# Minibinder mutations against bacterial Cas2

Target, the CRISPR-associated endoribonuclease Cas2: MPIIIPKNESPLFVIYDVEADKIRNKMHDTCKDYGLRPVQFSVMLGTLTATKTKELFAKLKTLLGEKPGTVLIIPVCREDFRKILHTGEPLGLAHVPFVHFV

Starting minibinder, 88 residues: HMSPEERRRRLGFAMMLIEIIPFLIRQRREARERGEPGKGITAEELAALIEMAARASGMTREQVAEAAMARMSPEDREEFRRLYRQAN

Structure prediction before any mutation:
Amino acid sequence: MPIIIPKNESPLFVIYDVEADKIRNKMHDTCKDYGLRPVQFSVMLGTLTATKTKELFAKLKTLLGEKPGTVLIIPVCREDFRKILHTGEPLGLAHVPFVHFV
Amino acid sequence: HMSPEERRRRLGFAMMLIEIIPFLIRQRREARERGEPGKGITAEELAALIEMAARASGMTREQVAEAAMARMSPEDREEFRRLYRQAN
């Protein structure tokens, strides 16, 4: 099924690294309210307008407050976005060896 | 005192970041080649991604950089090095 990206919206990642669980959960929920979906723990993907992107960034920075942490919003081109949503294969996620604990 | 489940989540996060870096570097190189220099990931953002991955995985920043570059074309590796030098 083809993925339709609204003309006024741009694909992006939202990535956050926050030690406080409560804040991280709020960031997750906030990103979901904006229609983003998790692709990995603390890594969200979706499309937003420029205005909504600025709004989301401001909300995430406010949630972070003075606490240690980082919030990034990184644009993705439409071609690569479609590949990510289709299988994850173009990023090589299925072929990346993971270091096991045990 | 990190649980085994939490450690697995953090390693997954780190590996995802390592996969994302080559992707963003390619986008930056292609934008520069289209006459749009400065579009895409900044040096500060790249440094932040590397630090996040290192912290989550226990790898050094150098190890993260090497892992990311291993997934890049020669042209993208040069773009990465150029940007990484700006952050240092």
């Amino acid at each position: 099924m083809p993925i339709i990206i609204p003309k006024n919206e741009s694909p992006l990642f939202v990535i956050y690294d926050v030690e406080a669980d409560k804040i991280r959960n709020k960031m997750h929920d906030t990103c979901k309210d904006y229609g983003l979906r998790p692709v990995q723990f603390s890594v969200m993907l979706g499309t937003l307008t420029a205005t909504k992107t600025k709004e989301l960034f401001a909300k995430l920075k406010t949630l972070l407050g003075e606490k240690p942490g980082t919030v990034l919003i990184i644009p993705v081109c439409r071609e690569d976005f479609r590949k990510i949503l289709h299988t994850g294969e173009p990023l090589g996620l299925a072929h990346v060896p993971f270091v096991h604990f045990v | 005192h990190m649980s085994p489940e939490e450690r697995r989540r953090r390693l997954g996060f780190a590996m995802m970041l390592i996969e994302i870096i080559p992707f963003l570097i390619r986008q930056r190189r292609e934008a520069r080649e289209r006459g749009e220099p400065g579009k895409g990931i900044t040096a500060e953002e790249l440094a932040a991604l590397i630090e996040m991955a290192a912290r989550a995985s226990g790898m050094t920043r150098e190890q993260v950089a090497e892992a990311a570059m291993a997934r890049m074309s020669p042209e993208d590796r040069e773009e990465f090095r150029r940007l990484y030098r700006q952050a240092n």

The site centred on Cas2 strands bearing F13, I15, D17, V43, T70, L72 and I74, bordered by loop residues such as F41, V76 and C77 and helical residues D80, I84, P90 and L91. The binder faced it with helices 1 and 2.

All structures and binding effects here were computed, and none was measured. Each mutant was compared with the parent sequence, the best design up to that point, and replaced it only if it ranked better.

## 1. R9Q

R9Q ranked about the same as the parent sequence and was not kept. In binder helix 1, R9 had rested against Cas2 F41, whereas the shorter, neutral glutamine only grazed it. That contact apparently contributed little.

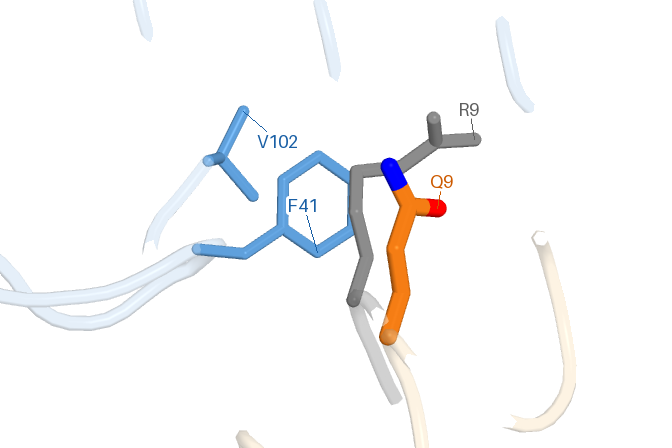
Binder R9Q near Cas2 F41 and V102, with the old side chain gray, the new one orange and target residues blue. Here and below, any dashes link polar atoms that lie close in one sampled model; the discussion ignores those that don't recur across predictions.

## 2. M16V and M52Y

M16V with M52Y ranked far worse, and the mutant could not be placed reliably on the target. Binder M16, in helix 1, had touched Cas2 V39, Q40 and V43, while M52, in helix 2, had lain across Cas2 D17, T70 and L72. Valine is shorter than methionine and tyrosine bulkier, so either could have spoiled the fit.

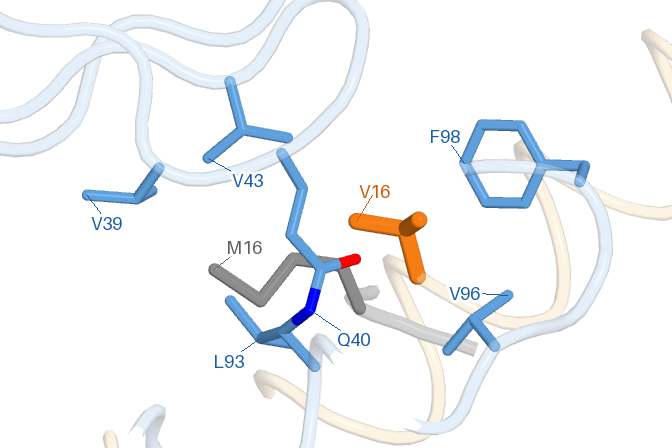
Binder M16V with Cas2 V39, Q40, V43, L93, V96 and F98.

## 3. R7I and M52E

The combination of R7I and M52E was predicted to impair binding severely, leaving no dependable pose. Binder R7, early in helix 1, had contacted Cas2 F101. Glutamate at binder position 52 would put negative charge beside Cas2 D17, a plausible liability, although the two effects were not separated.

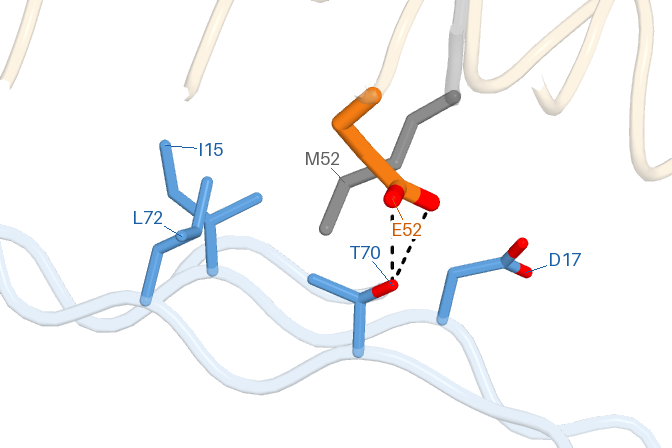
Binder M52E with Cas2 I15, D17, T70 and L72.

## 4. G12Q and M52F

With G12Q and M52F, the design ranked far worse and its placement became uncertain. Binder G12, in helix 1, had only brushed Cas2 Q40. Phenylalanine kept position 52 hydrophobic, but a rigid ring may not follow the strand surface as flexible methionine can. This mutant alone could not show which mutation was responsible.

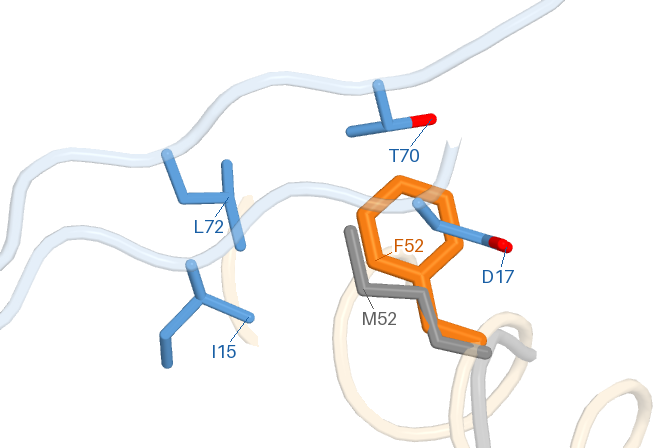
Binder M52F laid onto the parent's pose, with Cas2 I15, D17, T70 and L72.

## 5. F23K

F23K was predicted to bind more weakly. In helix 1, binder F23 had nestled among Cas2 F13, V76, D80, I84 and L91. Lysine retained only the L91 contact, and the pose shifted. Despite the nearby acid, this largely nonpolar patch seemed ill suited to a positive charge.

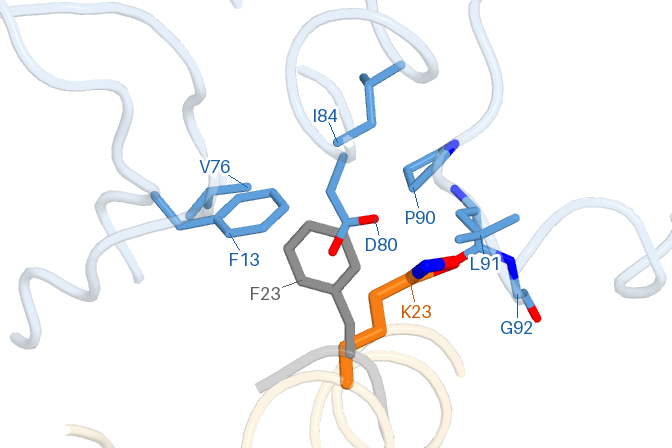
Binder F23K with Cas2 F13, V76, D80, I84, P90, L91 and G92.

## 6. L24E

L24E ranked far worse, with no trustworthy bound arrangement. Binder L24, in helix 1, had sat against Cas2 I74. A carboxylate there would probably give up water without gaining a polar partner.

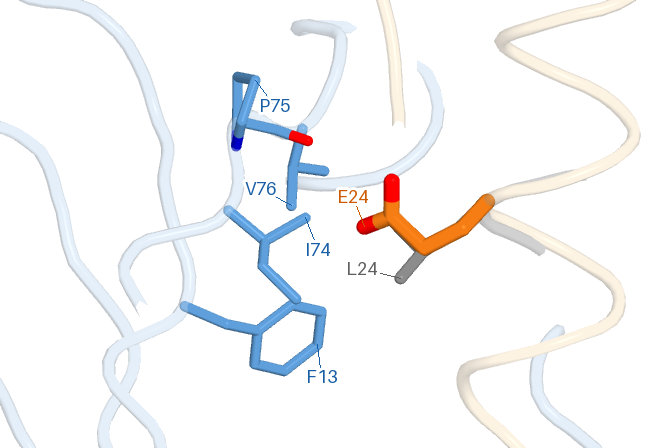
Binder L24E laid onto the parent's pose, with Cas2 F13, I74, P75 and V76.

## 7. G12Q and E19S

G12Q with E19S was predicted to improve binding and became the parent sequence. Binder Q12 skimmed Cas2 Q40, as glycine had. Further along helix 1, binder E19 had contacted Cas2 L93, and serine met L91 instead. Removing a charge beside leucines may have helped, as may replacing glycine in a helix, but neither was tested alone. Q12's tolerance here pointed to M52F as the likelier problem in mutant 4.

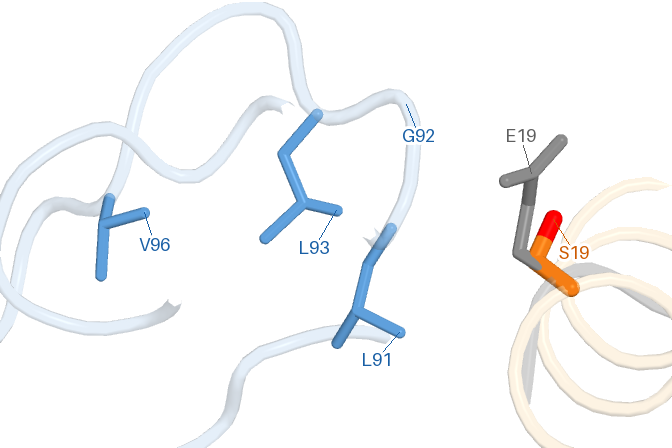
Binder E19S with Cas2 L91, G92, L93 and V96.

## 8. M16G and A48G

M16G together with A48G ranked far worse and yielded no reliable complex. In the new parent, binder M16 reached Cas2 V39, Q40, V43, L91 and L93, and A48, in helix 2, touched Cas2 L72. Glycine removed both side chains and could also have loosened both helices.

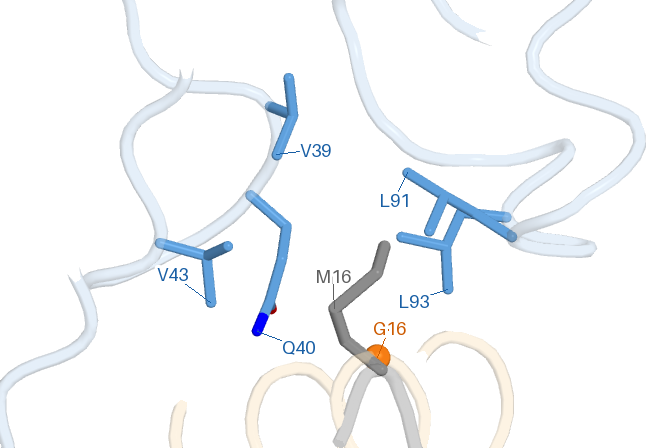
Binder M16G with Cas2 V39, Q40, V43, L91 and L93.

## 9. M16E

On its own, M16E was predicted to bind much more weakly. Glutamate kept Cas2 Q40 but lost methionine's valine and leucine partners, suggesting that the position needed nonpolar reach.

Elsewhere, binder R10 gained a salt bridge to Cas2 D17, and binder F23 replaced S19 against Cas2 L91. Binder I20 left Cas2 F13, while Cas2 D80 lost its salt bridge to binder R26 and acquired a like-charged neighbour in binder E30.

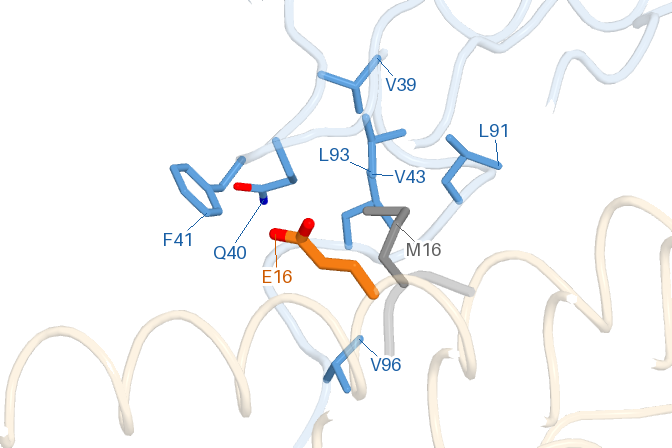
Binder M16E with Cas2 V39, Q40, F41, V43, L91, L93 and V96.

## 10. Q12T and I20L

The mutant carrying Q12T and I20L ranked worse. Binder T12 made fuller contact with Cas2 Q40, and L20, in helix 1, kept isoleucine's partner, Cas2 F13, while adding L91. Binder F23 also reached L91, S19 lost it, and binder R26 moved away from the like-charged Cas2 K83. These mostly benign-looking changes did not explain the decline.

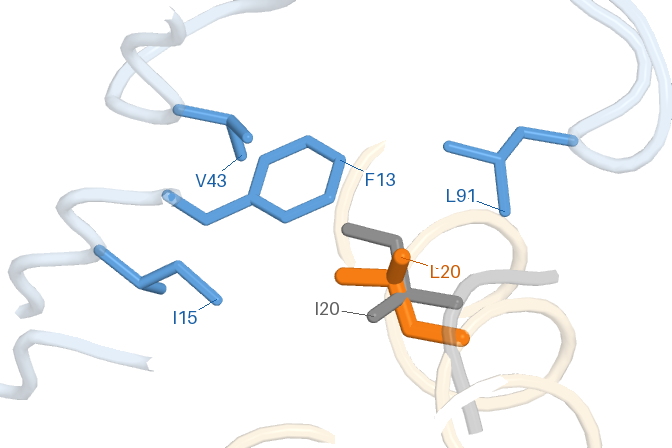
Binder I20L with Cas2 F13, I15, V43 and L91.

## 11. Q27R and R55Q

Q27R plus R55Q was predicted to impair binding greatly, and no pose was well defined. Binder Q27, in helix 1, had contacted Cas2 V76, C77 and D80 and hydrogen-bonded to the C77 backbone. Binder R55, in helix 2, had formed salt bridges with Cas2 D17 and E19. Arginine may have been too long for the backbone bond, and glutamine lacks the charge for the bridges; either could have mattered.

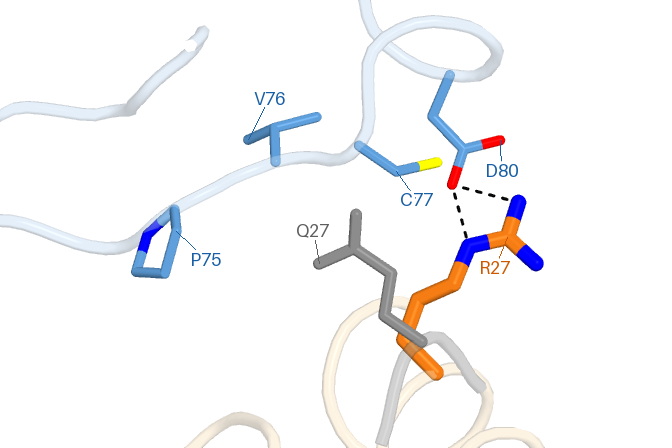
Binder Q27R with Cas2 P75, V76, C77 and D80.

## 12. M52S

M52S alone ranked far worse. Binder M52 had spanned Cas2 I15, D17, T70 and L72, whereas serine met only D17, with a hydrogen bond. Binder L49 gained Cas2 I15, and binder Q27 lost its packing against Cas2 C77. The new bond apparently could not replace methionine's broad coverage, consistent with the earlier substitutions here.

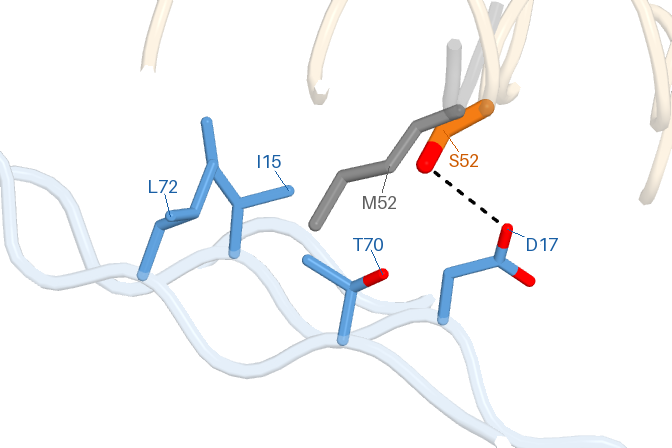
Binder M52S with Cas2 I15, D17, T70 and L72.

## 13. F13M

The F13M mutant was predicted to bind far more weakly. Binder F13, in helix 1, had covered Cas2 I15, D17, S42 and V43, but methionine touched only F41. Hydrophobicity alone seemed insufficient, and the ring's flat shape probably mattered.

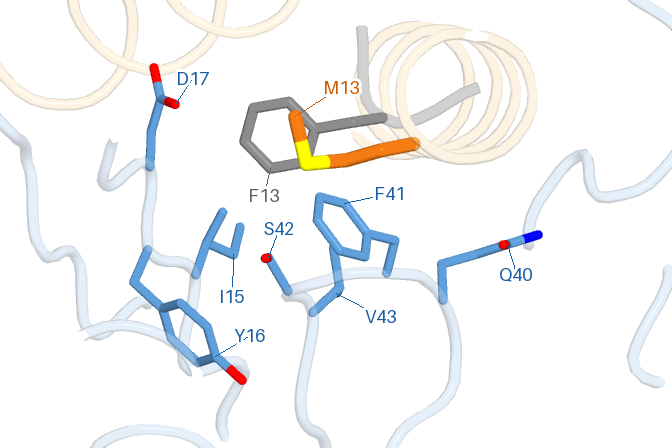
Binder F13M with Cas2 I15, Y16, D17, Q40, F41, S42 and V43.

## 14. E45Q and S57A

E45Q with S57A ranked better, and both mutations were carried forward. In helix 2, binder E45 had made only glancing contact with Cas2 L72 and I73. Glutamine, which can donate as well as accept hydrogen bonds, bonded to the I73 backbone. Binder position 57 had no lasting target contact either way, though alanine may have steadied helix 2. Binder S19 lost its close contact with Cas2 L91. The gain could not be assigned to either mutation.

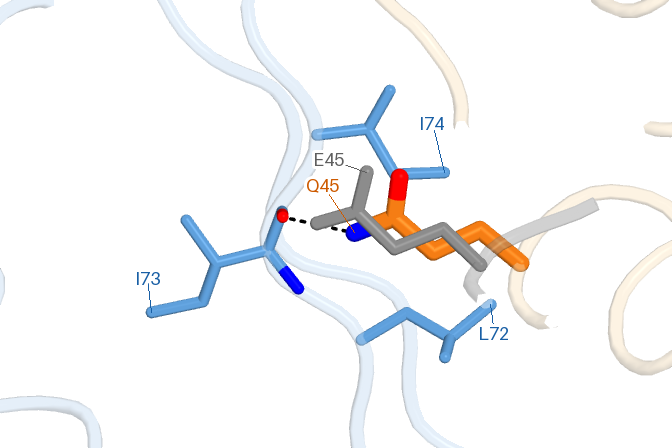
Binder E45Q with Cas2 L72, I73 and I74.

## 15. S19I and F23D

S19I combined with F23D ranked far worse. Binder I19 only grazed Cas2 L91 and G92, adding little over serine. Binder D23 touched L91 but lost phenylalanine's contacts with Cas2 F13, V76, I84 and P90, and sat near the like-charged D80. Lost packing and repulsion were plausible causes, in line with F23K, though S19I could have contributed.

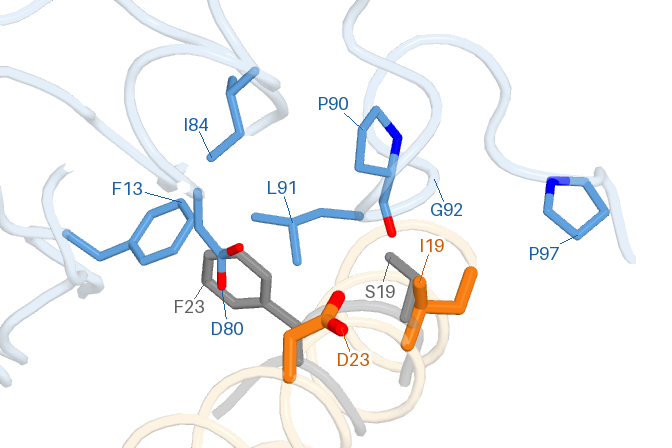
Binder F23D and S19I with Cas2 F13, D80, I84, P90, L91, G92 and P97.

## 16. L17I and L49F

L17I and L49F together were predicted to impair binding sharply, with the binder's position left unresolved. Binder L17, in helix 1, had met Cas2 I15, and L49, in helix 2, had met Cas2 L72 and I74. Both replacements were nonpolar, so altered branching or extra bulk was the likely difficulty.

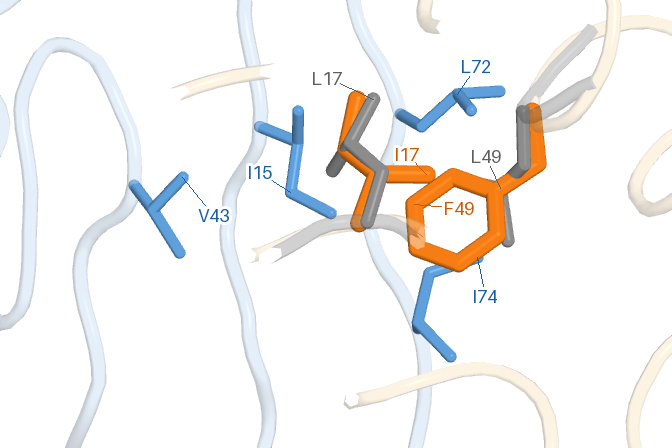
Binder L49F and L17I with Cas2 I15, V43, L72 and I74.

## 17. F13S

F13S ranked far worse and gave no credible pose. Serine was presumably too small and polar to cover Cas2 I15, S42 and V43 as binder F13 had. Together with F13M, this supported a need for the ring.

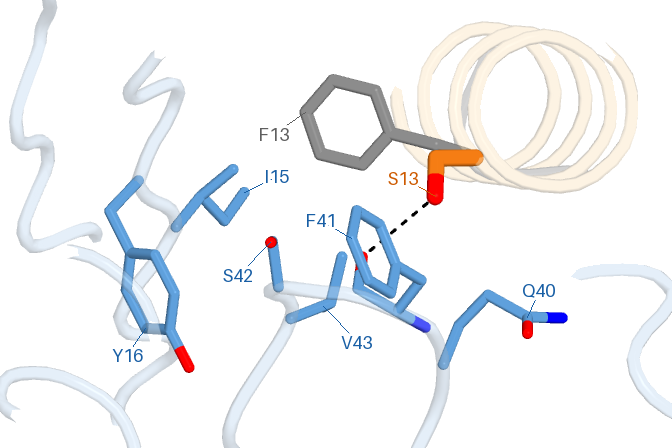
Binder F13S with Cas2 I15, Y16, Q40, F41, S42 and V43.

## 18. L49F and M52L

Pairing L49F with M52L gave a design predicted to bind much more weakly, without a settled pose. The original binder residues had shared Cas2 L72, with L49 also touching I74 and M52 reaching I15, D17 and T70. Phenylalanine may have crowded this surface, or branched leucine may have lacked methionine's reach. Neither was tested separately.

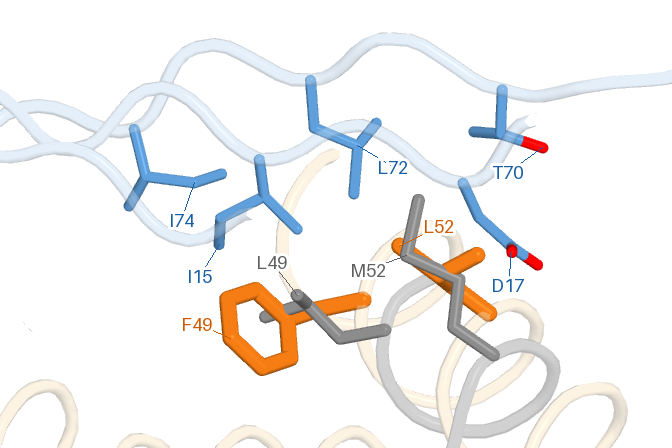
Binder M52L and L49F with Cas2 I15, D17, T70, L72 and I74.

## 19. F23L

F23L was predicted to bind more tightly and was kept. Leucine retained Cas2 D80 and P90 but gave up F13, V76 and I84. Meanwhile, binder M16 gained Cas2 V39 and binder S19 regained Cas2 L91. Unlike lysine or aspartate, leucine stayed nonpolar, and its smaller size may have let helix 1 settle more closely.

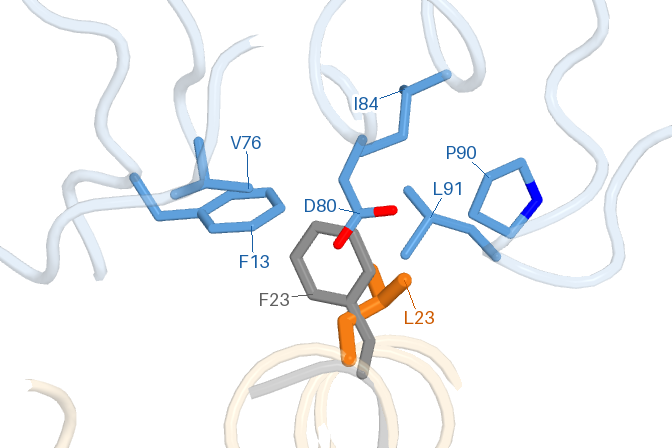
Binder F23L with Cas2 F13, V76, D80, I84, P90 and L91.

## The final design

Mutant 19 was the best overall, carrying G12Q, E19S, F23L, E45Q and S57A. It ranked far better than the start and had a confidently predicted interface. Binder S19 now hydrogen-bonded to the Cas2 L91 backbone, although the Q45 bond was no longer among the main contacts.

Final sequence: HMSPEERRRRLQFAMMLISIIPLLIRQRREARERGEPGKGITAEQLAALIEMAARAAGMTREQVAEAAMARMSPEDREEFRRLYRQAN

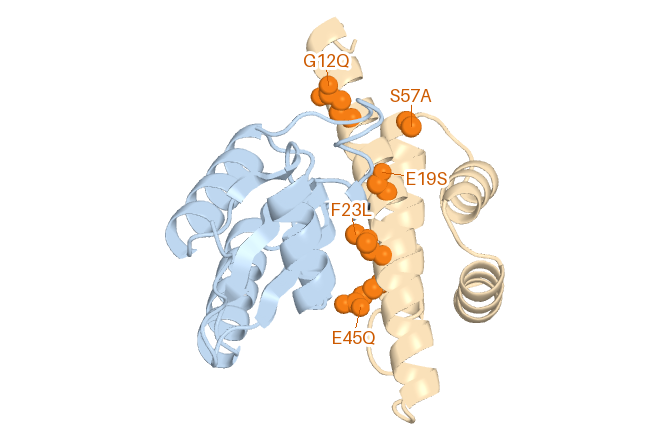
The final complex, with Cas2 pale blue, the binder pale orange and side chains that differ from the start as orange spheres.

## What Cas2 wanted from a binder

The predictions favored closely fitted nonpolar side chains over the Cas2 strands. Single mutations supported binder F13 as a ring over Cas2 I15 and V43, M16 as a long chain reaching V39 and V43, L24 against I74, and M52 across I15, D17, T70 and L72. At binder position 23, leucine was preferred to phenylalanine. Binder L17, A48 and L49 completed this surface, but were changed only in pairs.

Around the edge, the favored design held Cas2 D80 and D17 with binder R26 and R55, and the target backbone with binder S19 and Q27. Neutral residues at binder positions 19 and 45 accompanied gains, and position 9 tolerated glutamine. The predictions argued against charge at binder positions 16, 23 and 24, against shrinking the side chains at 13 and 52, and against assuming that one hydrophobic residue could stand in for another.